# Editing a minibinder against a DUF429 domain-containing protein

The target is a DUF429 domain-containing protein from the Bacteroidota/Chlorobiota group.

Target sequence: MIKYFAGIDVQISRGCSYYILDANKKYVTSGWVIENISASFKKNFEELTNNQKDIIAIAIDAPRMPLKKLRTRYFDKKKKEWDIKSNRSNGRECEVIIKSHNLANPQWTKTFEESPEWMKLGYDIFKRLKDFPFLYEVFPSASYKMLDKENVKCELCFNEFNNGAKDMLDASMAAFTVFEFINRRGCEVGGEDGLGTIVLPRKKY

Starting binder sequence: SESYSLDLDLDEDEDEEARIAYFLIQNVLDYLAKNGNPDKIEEVKEILKEAFEKVKKNPDDFDDFWDLVKEILK

Every binding outcome here, like every structure, comes from computation rather than measurement.

## 1. Asn27Ile

In the prediction, the Asn27Ile variant seems to bind less strongly than the incumbent, the best design so far, which for now is the starting sequence. Asn27, on the binder's first helix, hydrogen-bonds to the backbone of target Cys154 and rests against target Leu156. Isoleucine's side chain cannot make that bond, but the variant has no reliable bound structure, so the cause stays uncertain.

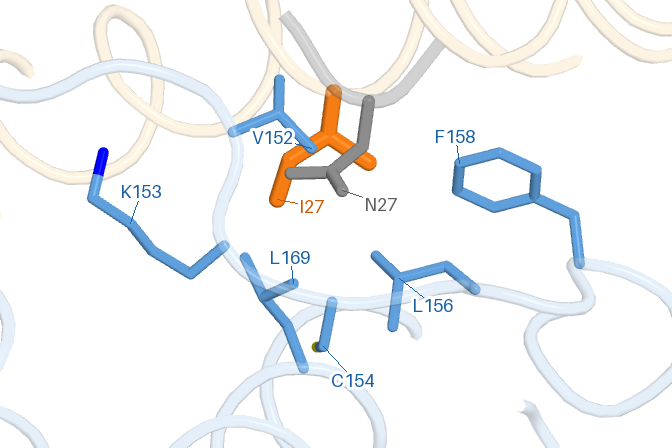
Asn27Ile near target Cys154 and Leu156, with the old side chain in gray, the new one in orange and target residues in blue. These views use one predicted model apiece and draw its polar contacts as dashes; the text counts only contacts that most of the models share.

## 2. Asn27Asp

What Asn27Asp produces is far weaker predicted binding, again without a trustworthy placement on the target. Aspartate has nearly the shape of asparagine, but is negatively charged and lacks its hydrogen-bond donor. Burying that charge beside target Leu156 and the Cys154 backbone is plausibly costly.

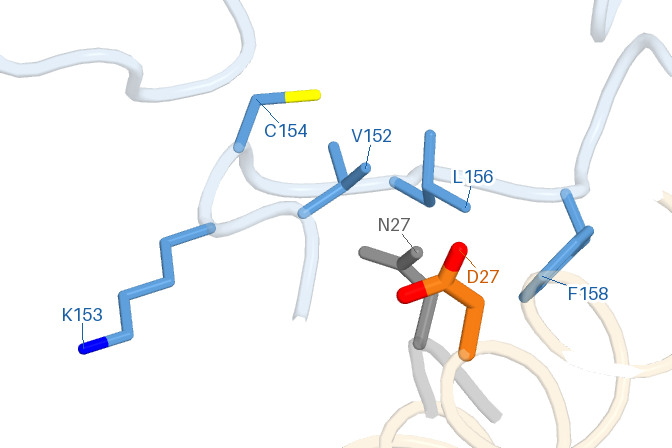
Asn27Asp beside target Val152, Lys153, Cys154 and Leu156.

## 3. Val28Trp

Val28Trp, when placed in the incumbent, shifts predicted binding unfavorably. Val28, on the binder's first helix, lies against target Phe158. Tryptophan is also hydrophobic but much larger, and may not fit, though the modelled complex is too uncertain to show it.

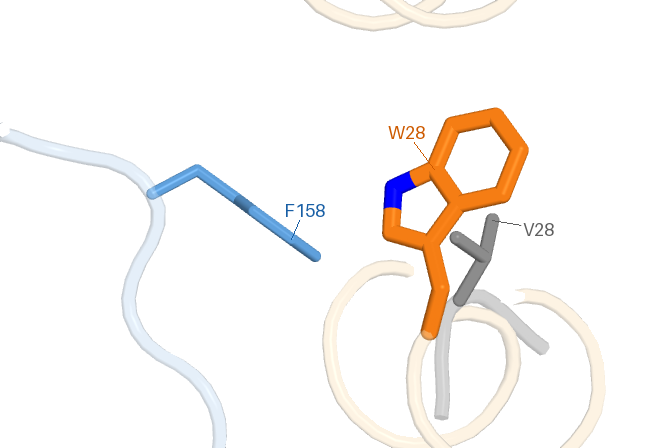
Val28Trp next to target Phe158.

## 4. Phe23Met

Phe23Met is predicted to be detrimental to binding, relative to the incumbent. From the first helix, binder Phe23 reaches a hydrophobic patch of target Tyr144, Val152, Leu169 and Met173. The variant yields no dependable pose, but a reasonable inference is that a flexible chain fills this patch less well than a broad, rigid ring.

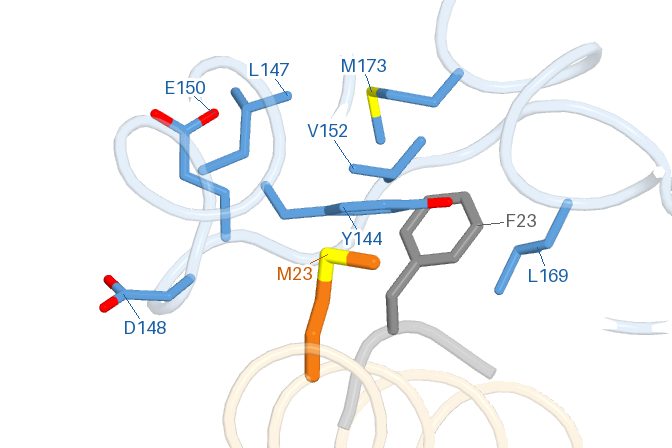
Phe23Met among target Tyr144, Val152, Leu169 and Met173.

## 5. Lys34Tyr

Checked computationally, Lys34Tyr looks like a downgrade. Lys34, on the binder's first helix, sits near target Lys26, so removing one of two like charges might be expected to help. Yet the variant cannot be placed with confidence, and the contacts do not explain the loss.

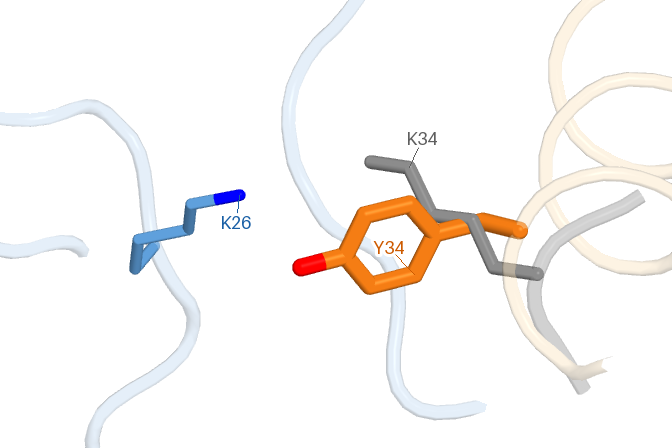
Lys34Tyr near target Lys26, with the variant overlaid on the earlier design's pose.

## 6. Gln26Asp

The Gln26Asp variant appears, as modelled, to bind less strongly than the incumbent. Gln26, on the binder's first helix, leans on target Asn151. Aspartate shortens the side chain and adds a charge. Either could matter, and there is no credible bound structure to separate them.

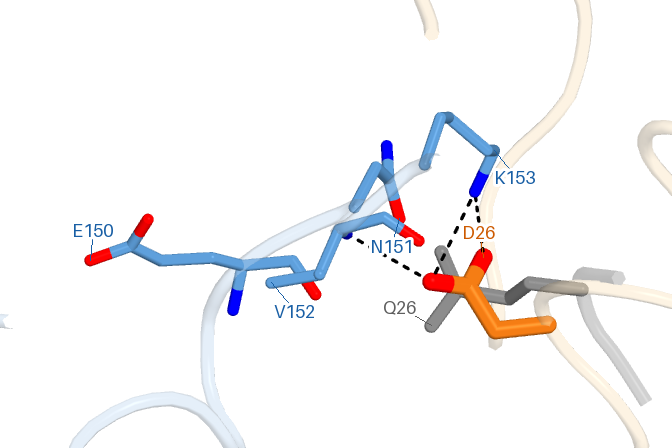
Gln26Asp alongside target Glu150, Asn151, Val152 and Lys153.

## 7. Asn27Tyr

What Asn27Tyr produces is essentially unaltered predicted binding, so the starting design stays. The hydrogen bond to target Cys154 disappears, while the ring lies against target Val152, Cys154 and Leu156. That bond is therefore dispensable in this variant. Broader packing may repay its loss in a way that isoleucine and aspartate cannot.

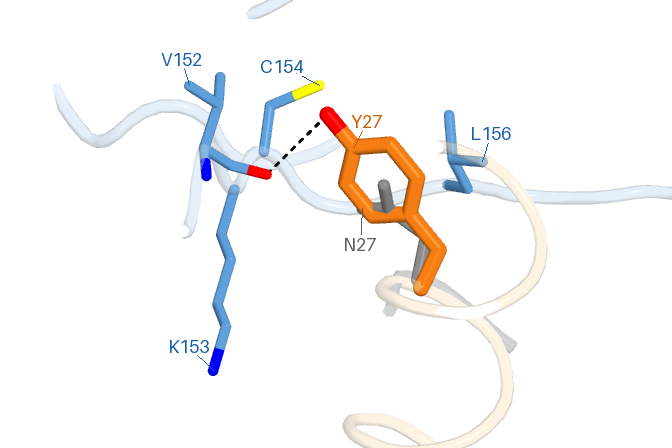
Asn27Tyr with target Val152, Cys154 and Leu156.

## 8. Arg19Tyr

Arg19Tyr, placed in the incumbent, shifts predicted binding very favorably and is carried forward. Arg19, on the binder's first helix, contacts target Tyr144 and Lys145 and forms a salt bridge with target Asp148, but its positive charge sits close to that of Lys145. Tyrosine gives up the bridge and keeps the packing on Tyr144 and Lys145, probably gaining from the absence of repulsion.

Changes elsewhere may contribute. Binder Tyr4 makes a backbone hydrogen bond with target Lys153, binder Asp7 pairs with target Lys149, and binder Tyr22 bonds to the backbone of target Asp148.

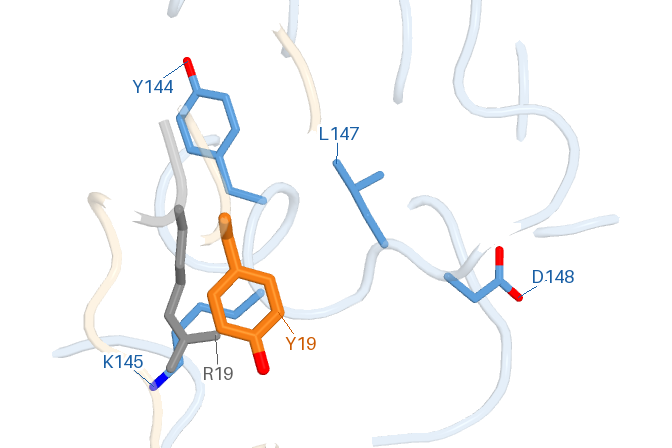
Arg19Tyr beside target Tyr144, Lys145 and Asp148.

## 9. Glu14Trp

Glu14Trp is expected to harm binding, relative to the new incumbent. Glu14, in a binder loop, only grazes target Lys145, whereas tryptophan settles against target Lys149 and the binder shifts position. The three polar links just gained by binder Tyr4, Asp7 and Tyr22 are lost. Tyr22 bonds to the backbone of target Lys149 instead, but the new contacts apparently do not compensate.

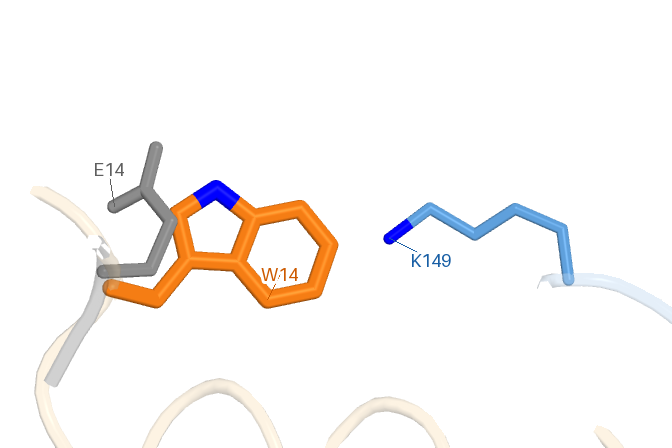
Glu14Trp next to target Lys149.

## 10. Tyr22Lys

In silico, Tyr22Lys looks like a wash, and it is not kept. At this first-helix position, lysine retains the hydrogen bond to the backbone of target Asp148 but loses the ring's packing there. Elsewhere, binder Glu17 replaces Glu16 as the partner of target Lys166, and the links from binder Tyr4 and Asp7 drop out. Some polar contacts thus seem exchangeable at little cost.

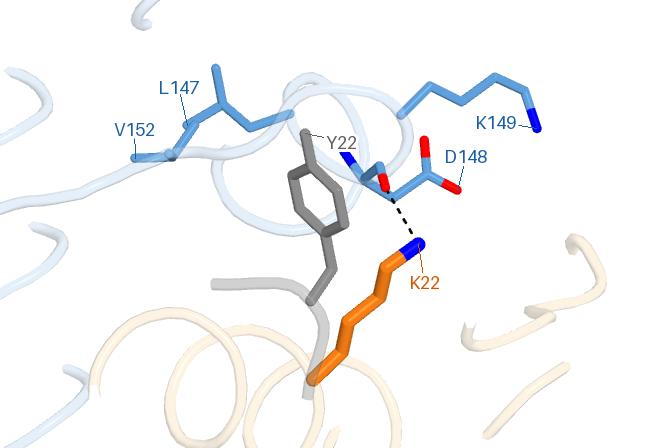
Tyr22Lys near target Leu147, Asp148 and Lys149.

## 11. Glu16Phe

It seems from the prediction that the Glu16Phe variant binds far less strongly than the incumbent. Glu16, on the binder's first helix, hydrogen-bonds to target Ser141 and forms a salt bridge with target Lys166. Phenylalanine still touches Ser141 but can make neither bond, and the polar links from binder Tyr4, Asp7 and Tyr22 also vanish. A bulky nonpolar ring probably suits this polar site poorly.

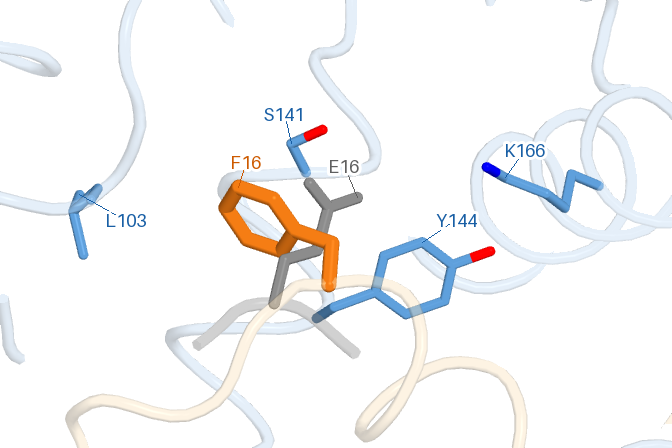
Glu16Phe with target Ser141, Tyr144 and Lys166.

## 12. Ile20Met

What Ile20Met produces is tighter predicted binding, and the edit joins Arg19Tyr in the incumbent. Ile20, on the binder's first helix, contacts target Tyr144 and Lys166. Methionine keeps both and also reaches target Leu169, plausibly because it is longer and unbranched. Nearby, binder Leu24 meets target Phe158, and binder Glu17 and Phe62 engage target Lys166. The salt bridge from binder Glu16 is lost, so that bridge appears not to be essential.

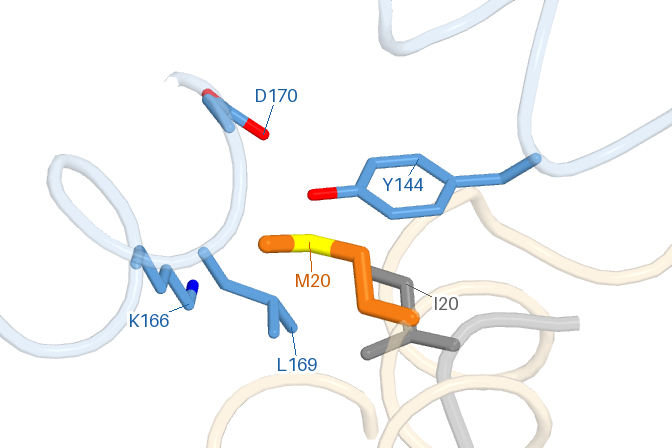
Ile20Met among target Tyr144, Lys166 and Leu169.

## 13. Val28Thr

Placing Val28Thr in the incumbent shifts computed binding unfavorably. Both valine and threonine only brush target Phe158, so the contacts offer little explanation. Threonine keeps the shape but swaps a methyl group for a hydroxyl. Together with Val28Trp, this suggests that the position prefers something both small and nonpolar.

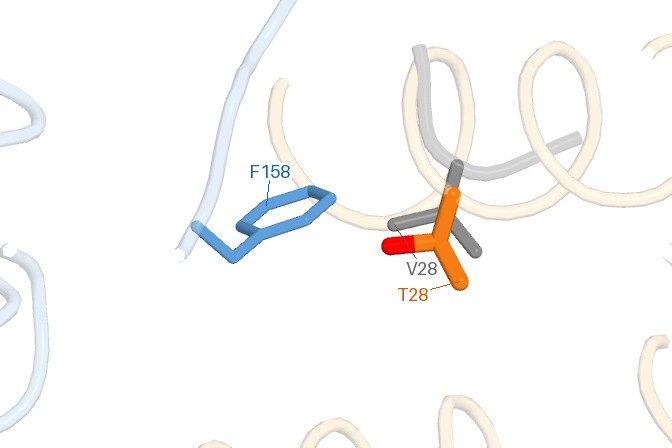
Val28Thr beside target Phe158.

## 14. Met20Phe

Met20Phe is predicted to be highly detrimental to binding, relative to the incumbent. Phenylalanine keeps methionine's contacts with target Tyr144, Lys166 and Leu169 and adds one with target Asp170. Touching more residues need not mean fitting better: the rigid ring may crowd the site or screen that aspartate from water, where methionine can bend to fit.

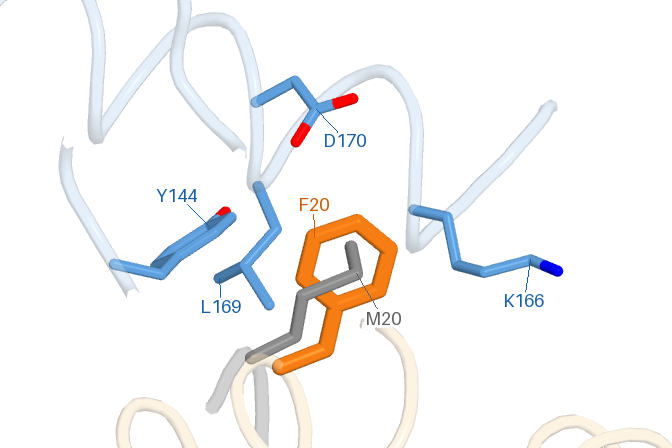
Met20Phe among target Tyr144, Lys166, Leu169 and Asp170.

## 15. Leu73Val

Checked computationally, Leu73Val looks like an upgrade, and it is kept. This position, on the binder's third helix, contacts target Phe158 with either side chain. With valine, binder Tyr31 and Val69 also meet that ring while binder Leu24 leaves it, and binder Tyr4 regains its backbone hydrogen bond with target Lys153. The smaller residue may let the helices settle better around Phe158.

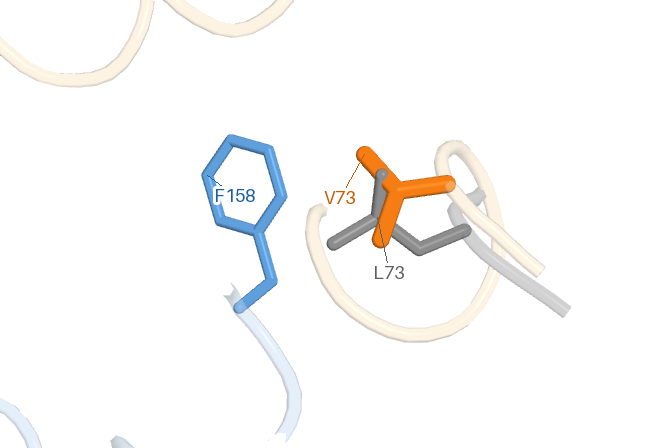
Leu73Val next to target Phe158.

## The best design and what the target wants

The best design carries Arg19Tyr, Ile20Met and Leu73Val. It is predicted to bind far better than the start, with a confidently modelled interface.

Final binder sequence: SESYSLDLDLDEDEDEEAYMAYFLIQNVLDYLAKNGNPDKIEEVKEILKEAFEKVKKNPDDFDDFWDLVKEIVK

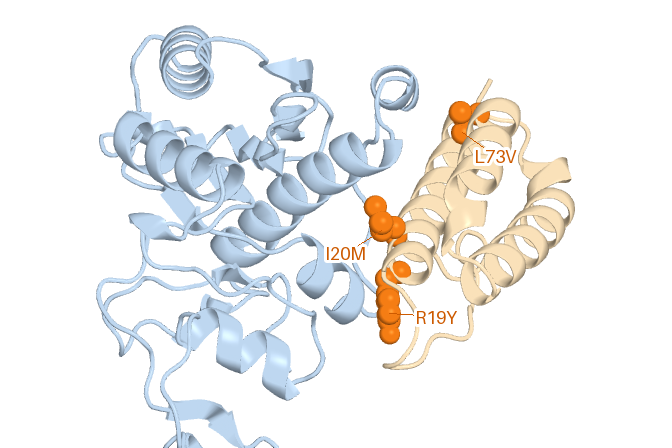
The whole final complex, with the target in pale blue, the binder in pale orange and side chains that differ from the start as orange spheres.

The predictions favor a first helix that presents well-fitted hydrophobic groups to target Tyr144, Leu169 and Met173. On the binder, that means a neutral aromatic at position 19, flexible methionine at 20 and phenylalanine at 23. A second cluster surrounds target Phe158, where small nonpolar valines are favored at binder positions 28 and 73. Binder Tyr31, Trp66 and Val69 share that site, though no edit tests them.

Polar contacts flank this core. The predictions favor glutamate at binder position 16, facing target Ser141, and keeping binder Gln26 and Lys34. Binder position 27 accepts either asparagine, which bonds to the target backbone, or tyrosine, which packs along it.

The changes to avoid, by these predictions, are bulky aromatics at binder positions 14, 16, 20, 28 and 34, aspartate at 26 or 27, isoleucine at 27, methionine at 23 and threonine at 28.